Side-chain changes in a nanobody against a STAS/SEC14 domain protein

The target, a STAS/SEC14 domain-containing protein from Flavobacteriaceae (possibly one domain of it): MQFKKTKYFNSMTHKEIELPFGTYYFCNNIVISELNEGVHFDWDKCSMMINKILEFYGEDCKIGFISNRINNYSVDPNNWVRAHSEYNFMIASAIIIYQNSSYKVATLEKYFSQKKLKRCLSLEEGITWLQKFKKLKV

The starting nanobody: QVQLQESGGGLVQAGGSLRLSCAASGYTFSDYQMGWYRQAPGKEREFVAAIFNERLINYADSVKGRFTISRDNAKNTVYLQMNSLKPEDTAVYYCAAQEKVYGPYDYWGQGTQVTVSS

The two are predicted to dock like this:
Amino acid sequence: MQFKKTKYFNSMTHKEIELPFGTYYFCNNIVISELNEGVHFDWDKCSMMINKILEFYGEDCKIGFISNRINNYSVDPNNWVRAHSEYNFMIASAIIIYQNSSYKVATLEKYFSQKKLKRCLSLEEGITWLQKFKKLKV
Amino acid sequence: QVQLQESGGGLVQAGGSLRLSCAASGYTFSDYQMGWYRQAPGKEREFVAAIFNERLINYADSVKGRFTISRDNAKNTVYLQMNSLKPEDTAVYYCAAQEKVYGPYDYWGQGTQVTVSS
């Protein structure tokens, strides 16, 4: 389900950031991404997203990330490895999966990330899981 | 524990303005998300606006461009500036505070009546 159609849209203050390849919602300490249909999310696009995150939250931020995969697109799984090696702002990530094919792709991403990445079946599951991290609690 | 008290409600003609205030007591006001909700007779309580900080502000579509939410952390106060008021804005307005960024609102005020006459 799109974030804007959930009960969380009004209960989570956010800034909507549109990039050429998708829409991002910068909440207090969680970023929710909804990429466009047919995108290949490579490092150049990942870098653009990271720059927007650091510009908004500051370079010392500690955030949770949600990839809400409502559309079909591909992700270079090495993005996770490279992001973790070059940056430390992302505490944990949730991937929201709606199709079996997306689950298999997320399995590869989890393998490459070797870090706190969870495959979820709903936004509620992802948000609830991220709430368990101390830095994401108020 | 947080206590919230609204003020500034009243009767106003359509096209007029009102400024609501919500005084908060409690620790770490700056860590709370603050919001305004309203409830007309016979209707469910509806979202009006929310603020965490100057960069994290949201409005219901029905009030965008007419209402402005703000906060003064030094005074532990959140405001709702309501301009270009319409009769359909008539409601009890509630201030709310949310300790968990994406949980339910934990604390609610008693409400202040806003009545907009034709």

The site spanned target helices (Y8, N10, S11, E55, F56, I127, Q131), strands (K15, F26, I30) and loops (M12 to H14, C27 to N29, V138). Numbering is sequential along each chain and follows no antibody scheme. Every structure and outcome here was computed, and none has been confirmed by experiment.

At the start, binder Q33 in CDR1 hydrogen-bonded to target S11 and T13, and framework F47 rested on target N10. In CDR2, F52 met target N28, R55 met target F56, L56 lay among target T13, H14, C27, N28 and F56, and N58 hydrogen-bonded to target H14. In CDR3, V101 touched target N28, and Y102 lay against target M12, I30, I127 and Q131. Each round changed the binder and was compared with the parent sequence, the best design up to that point.

1. F52Y in CDR2 and Q98L in CDR3 together gave a predicted loss. The tyrosine kept the contact with target N28 and also reached T13, while L98 gave up the glutamine's faint contact with target S11. Binder V101 came away from target N28. The loss could not be assigned to either change, and the parent sequence was kept.

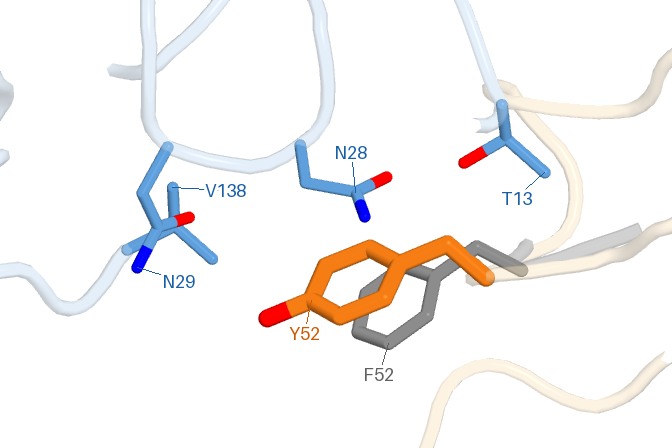
F52Y beside target T13, N28, N29 and V138, with the old side chain in gray, the new one in orange and target residues in blue. These views use one predicted model apiece and draw its polar contacts as dashes; the text counts only contacts that most of the models share.

2. This round paired K100R with Y102F, both in CDR3, and the prediction was a loss. The variant could not be placed reliably on the target. K100 had only grazed target V138, and arginine preserved its charge. Y102 had lain in a largely hydrophobic patch, and phenylalanine kept its ring but removed the hydroxyl. Both changes were conservative, and either might have been responsible.

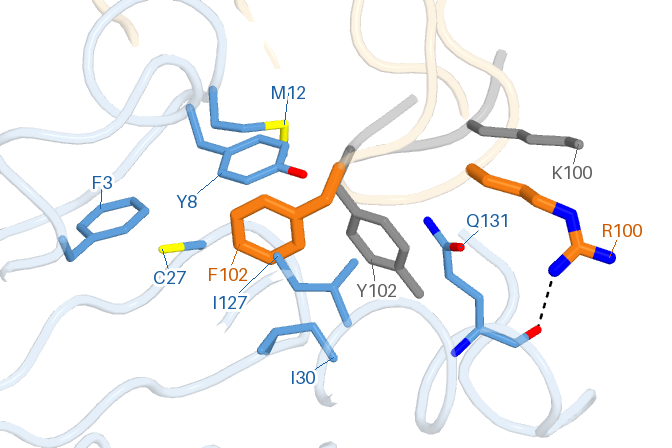
Y102F and K100R, with target F3, Y8, M12, C27, I30, I127 and Q131.

3. Combining F52D with Y102F produced a predicted loss, again with an uncertain binding position. Aspartate replaced the ring that had covered target N28 with a short, negatively charged group, which is costly to shield from water. That was a plausible cause, but Y102 had lost its hydroxyl at the same time.

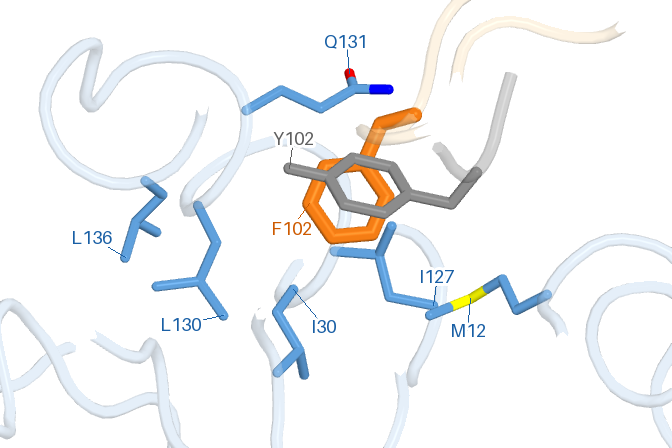
Y102F, with target M12, I30, I127, L130, Q131 and L136.

4. I51D, alone in CDR2, brought a large predicted loss and left no dependable model of the complex. The isoleucine had made only marginal contact with target T13. In nanobodies this residue usually points into the core, so a charge here probably disturbed the support for CDR2 and its contact residues.

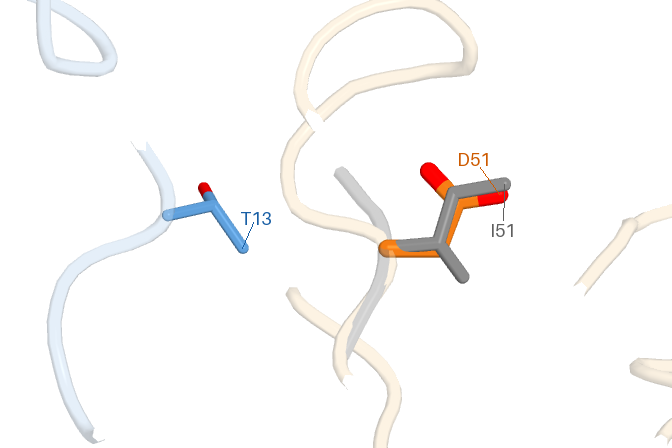
I51D near target T13, with the variant superposed on the parent's pose.

5. Y102F was made by itself and gave a predicted loss. The phenylalanine retained target M12, I30 and I127, left Q131, and reached F3, Y8, C27 and I32. Binder V101 gained a backbone hydrogen bond to target Q131, while binder L56 lost target C27. Wider hydrophobic contact thus did not compensate for the missing hydroxyl, which may have helped to position the ring.

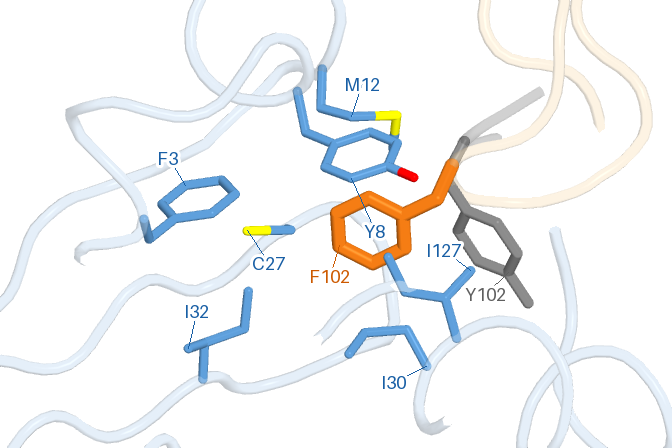
Y102F among target F3, Y8, M12, C27, I30, I32 and I127.

6. Q98L and V101G, both in CDR3, yielded a predicted gain. Position 98 still only brushed target S11, and the glycine exchanged the valine's contact with target N28 for a light touch on Q131. The backbone of neighboring Y102 now hydrogen-bonded to target S11. Glycine permits backbone angles that valine resists and may have let the loop settle, although neither change was tested alone. Both entered the parent sequence.

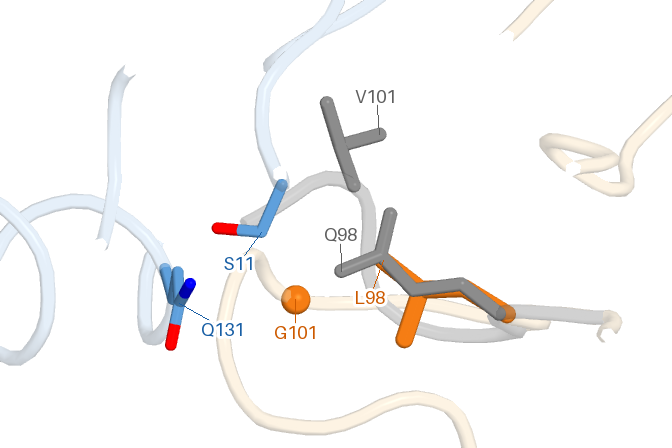
V101G and Q98L near target S11 and Q131, with the old binder superposed on the new pose.

7. With L56I in CDR2 and Y102Q in CDR3, the prediction was a large loss. No reliable arrangement of the two chains emerged. In the parent sequence, Y102 combined its hydrophobic contacts with hydrogen bonds to the backbone and side chain of target N29. Glutamine could form hydrogen bonds but lacked the broad ring. Isoleucine, which branches nearer the backbone than leucine, may also have fitted poorly among target T13, H14 and F56.

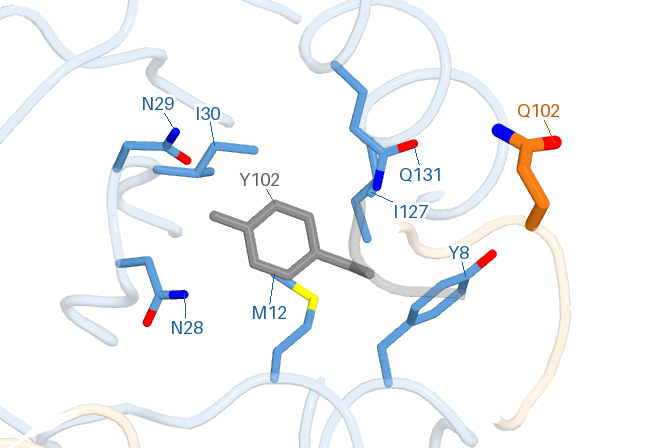
Y102Q with target Y8, M12, N28, N29, I30, I127 and Q131, the variant superposed on the parent's pose.

8. Q33E in CDR1 was joined with G101S in CDR3, for a large predicted loss. The variant's placement was uncertain. Q33 had hydrogen-bonded to target T13 and to the backbones of S11 and T13. Glutamate has nearly the same shape but is charged and cannot donate a hydrogen bond to a backbone carbonyl. Serine might also have restricted the loop at position 101, which had only skimmed target Q131.

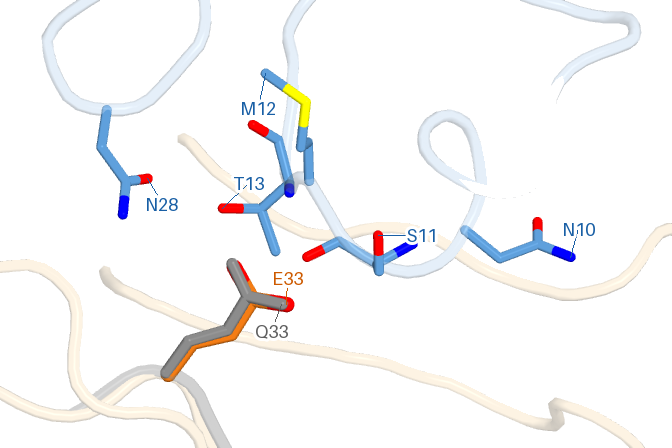
Q33E with target N10, S11, M12, T13 and N28, the variant superposed on the parent's pose.

9. The single change F52R in CDR2 gave a predicted gain. Arginine kept the phenylalanine's contact with target N28 and added a hydrogen bond to it. A long, flexible side chain with a polar tip plausibly suited this asparagine better than a nonpolar ring did. R52 was carried forward.

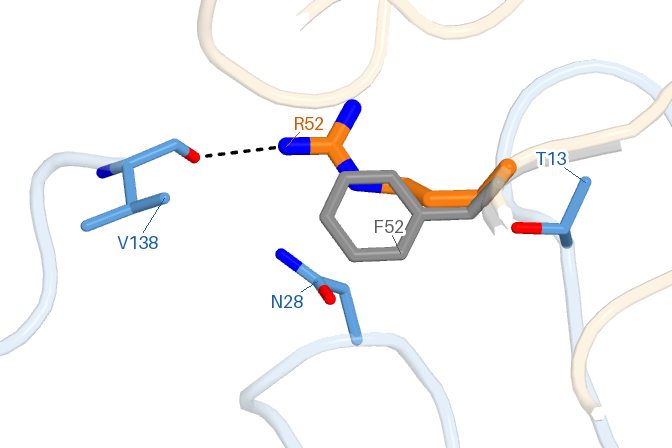
F52R beside target T13, N28 and V138.

10. Two CDR2 changes, L56S and N58T, led to a large predicted loss. The complex could not be modelled with confidence. Serine was probably too small to fill the leucine's place among target T13, H14, C27, N28 and F56. Threonine lacked the amide of N58, a residue that had hydrogen-bonded to both the backbone and side chain of target H14. Their separate costs remained unknown.

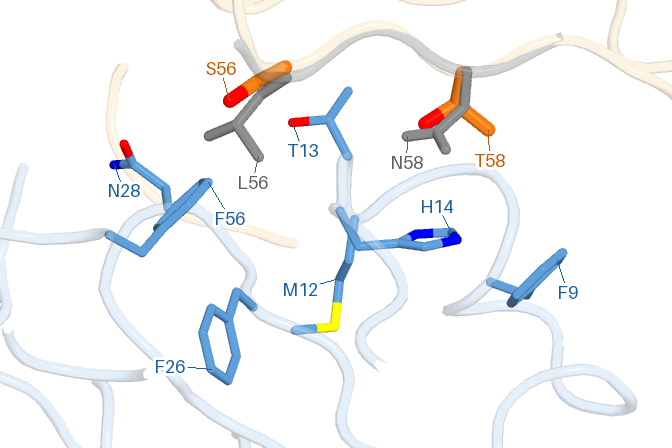
L56S and N58T with target M12, T13, H14, F26, N28 and F56, the variant superposed on the parent's pose.

11. L56I and N58D were tried together in CDR2, and the predicted loss was large. The nanobody adopted a different pose. I56 now lay against target E37 and G38, while D58 hydrogen-bonded to the backbone of target H40 and formed a salt bridge with K45. These contacts replaced the ones around target T13 and H14, so the salt bridge was no addition to the original interface.

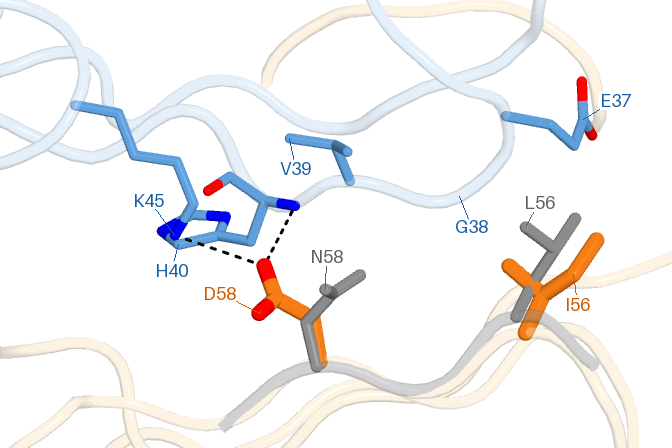
L56I and N58D with target E37, G38, V39, H40 and K45, the old binder superposed on the new pose.

12. Q33N in CDR1 with Y102F in CDR3 resulted in a large predicted loss and no trustworthy pose. Asparagine kept the amide but was one carbon shorter, perhaps too short to bond with target S11 and T13. Phenylalanine had no hydroxyl to offer the polar groups around target N29 and I30. Since Y102F had been unfavorable alone, the share due to Q33N was unclear.

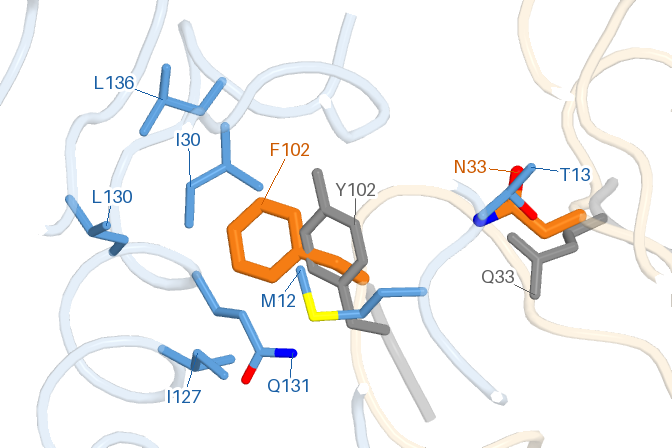
Y102F and Q33N, with target M12, T13, I30, I127, L130, Q131 and L136.

13. R52Y, alone in CDR2, registered a predicted loss. Like arginine, tyrosine lay against target N28 and hydrogen-bonded to it, so the contacts did not explain the difference. The advantage of arginine over both aromatic residues may therefore have come from its charge or flexibility more than from the hydrogen bond.

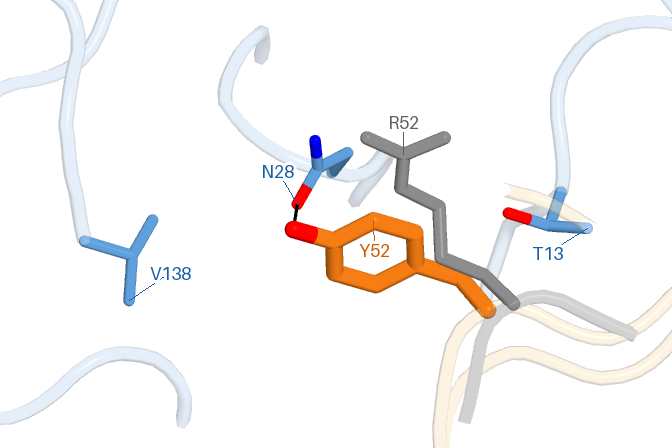
R52Y beside target T13, N28 and V138.

14. The CDR3 changes G101S and Y102I came out as a predicted loss. Serine made firmer contact with target V138 than glycine had. Isoleucine touched target Y8, M12 and I127, but lost the tyrosine's hydrogen bonds and its contacts with N28, I30 and Q131. Binder N58 also lost a hydrogen bond to target H14. The shorter residue at 102 seemed the likelier cause, though it was not isolated.

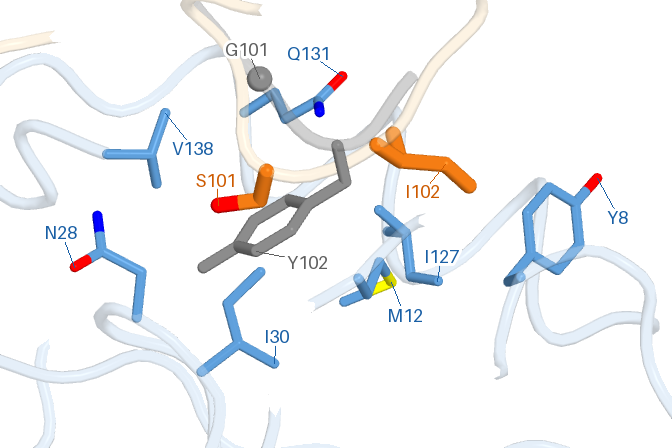
Y102I and G101S, with target Y8, M12, N28, I30, I127, Q131 and V138.

15. Q33S in CDR1 and N58S in CDR2 incurred a large predicted loss. The binding position was left unresolved. Between them, the two amides had hydrogen-bonded to target S11, T13 and H14. Serine is polar too, but probably lacked the reach to maintain that network from one or both positions.

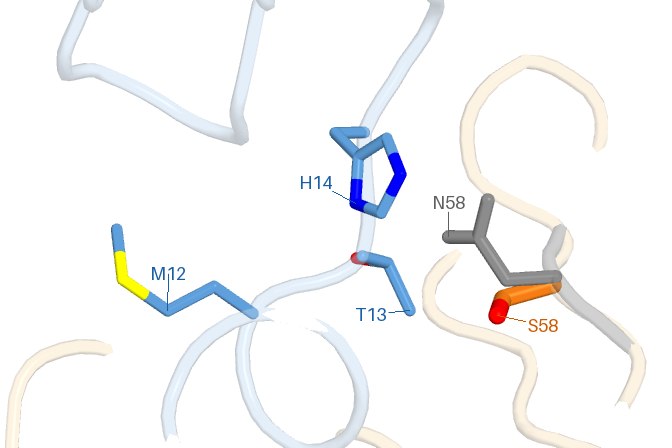
N58S with target M12, T13 and H14, the variant superposed on the parent's pose.

16. For R52F in CDR2 combined with Y102F in CDR3, a large loss was predicted. F52 touched target T13, N28 and V138 but made no hydrogen bond. F102 spread toward target F3, Y8 and I32 as in round 5, and lost the tyrosine's hydrogen bonds. Binder Q33 gained contact with target M12. Phenylalanine had been the weaker option at each position separately, so both changes probably contributed.

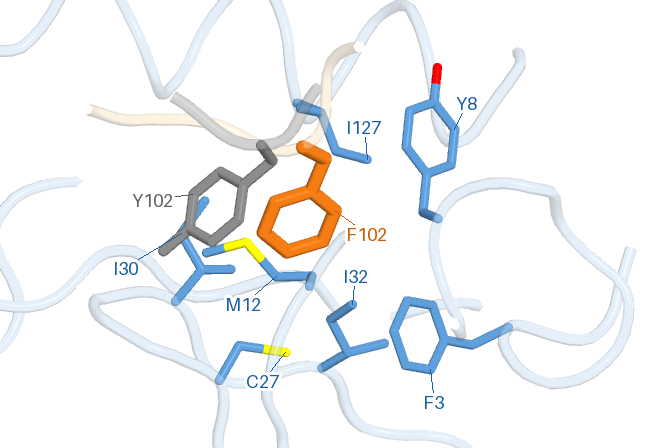
Y102F among target F3, Y8, M12, C27, I30, I32 and I127.

17. T28S in CDR1 and A50G in CDR2 delivered a predicted gain. Binder position 28 had no persistent target contact before or after. A50 had lightly touched target N10 and T13, and glycine touched only T13. Removing a methyl group may have eased the fit there, but the contacts gave no clear explanation, and neither change could be credited alone. Both joined the parent sequence.

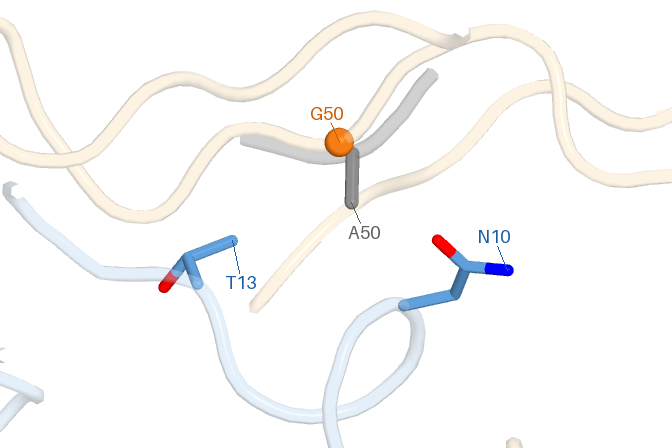
A50G near target N10 and T13.

18. Y102L and Y105P, both in CDR3, returned a predicted loss. Leucine lay against target Y8, E124, I127 and T128, away from N29 and I30 and without the tyrosine's hydrogen bonds. Proline gave up the slight contact of Y105 with target N10 and S11 and may have constrained the loop. Binder N58 gained contact with target T13, but the parent sequence was kept.

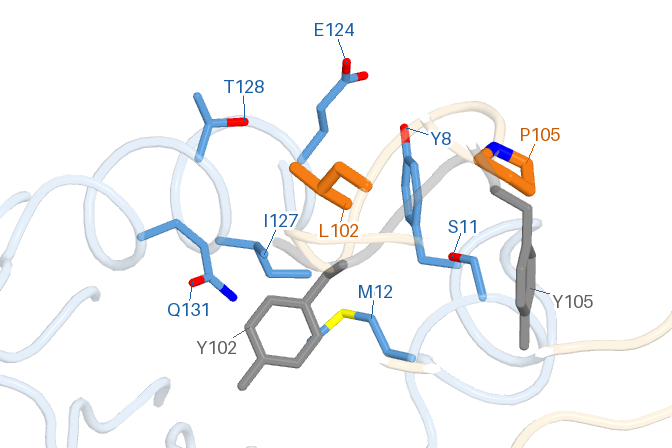
Y102L and Y105P, with target Y8, S11, M12, E124, I127, T128 and Q131.

The best design came from round 17 and carried T28S, A50G, F52R, Q98L and V101G. It showed a large predicted gain over the starting nanobody, and its interface was modelled with confidence.

Its sequence: QVQLQESGGGLVQAGGSLRLSCAASGYSFSDYQMGWYRQAPGKEREFVAGIRNERLINYADSVKGRFTISRDNAKNTVYLQMNSLKPEDTAVYYCAALEKGYGPYDYWGQGTQVTVSS

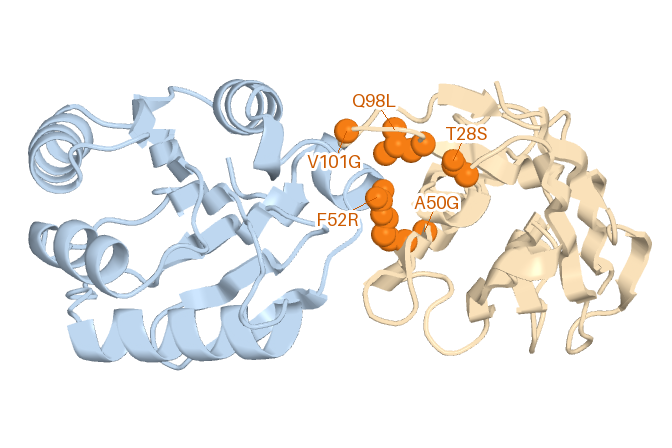
The whole final complex, with the target in pale blue, the binder in pale orange and the side chains that differ from the start as orange spheres.

Against this target, the predictions favored a binder that combined hydrophobic contact with well-placed hydrogen bonds. Position 102 called for tyrosine, which lay against target M12, C27, N28, I30, I127 and Q131 and hydrogen-bonded to S11, N29 and I30. Position 52 did best with arginine against target N28, although its hydrogen bond was absent from the final model. Neutral amides at Q33 and N58 suited target S11, T13 and H14, and leucine at 56 fitted between that loop and target F56. Evidence for those three positions came only from paired changes. Binder F47 and R55 held their contacts with target N10 and F56 but were never varied. Glycines at 50 and 101 accompanied predicted gains, each alongside another change.

The predictions argued against replacing Y102, even with a ring that made wider hydrophobic contact, and against exchanging R52 for an aromatic residue. They also disfavored a negative charge at I51, and variants that shortened or charged the amides at 33 and 58 or reshaped the leucine at 56.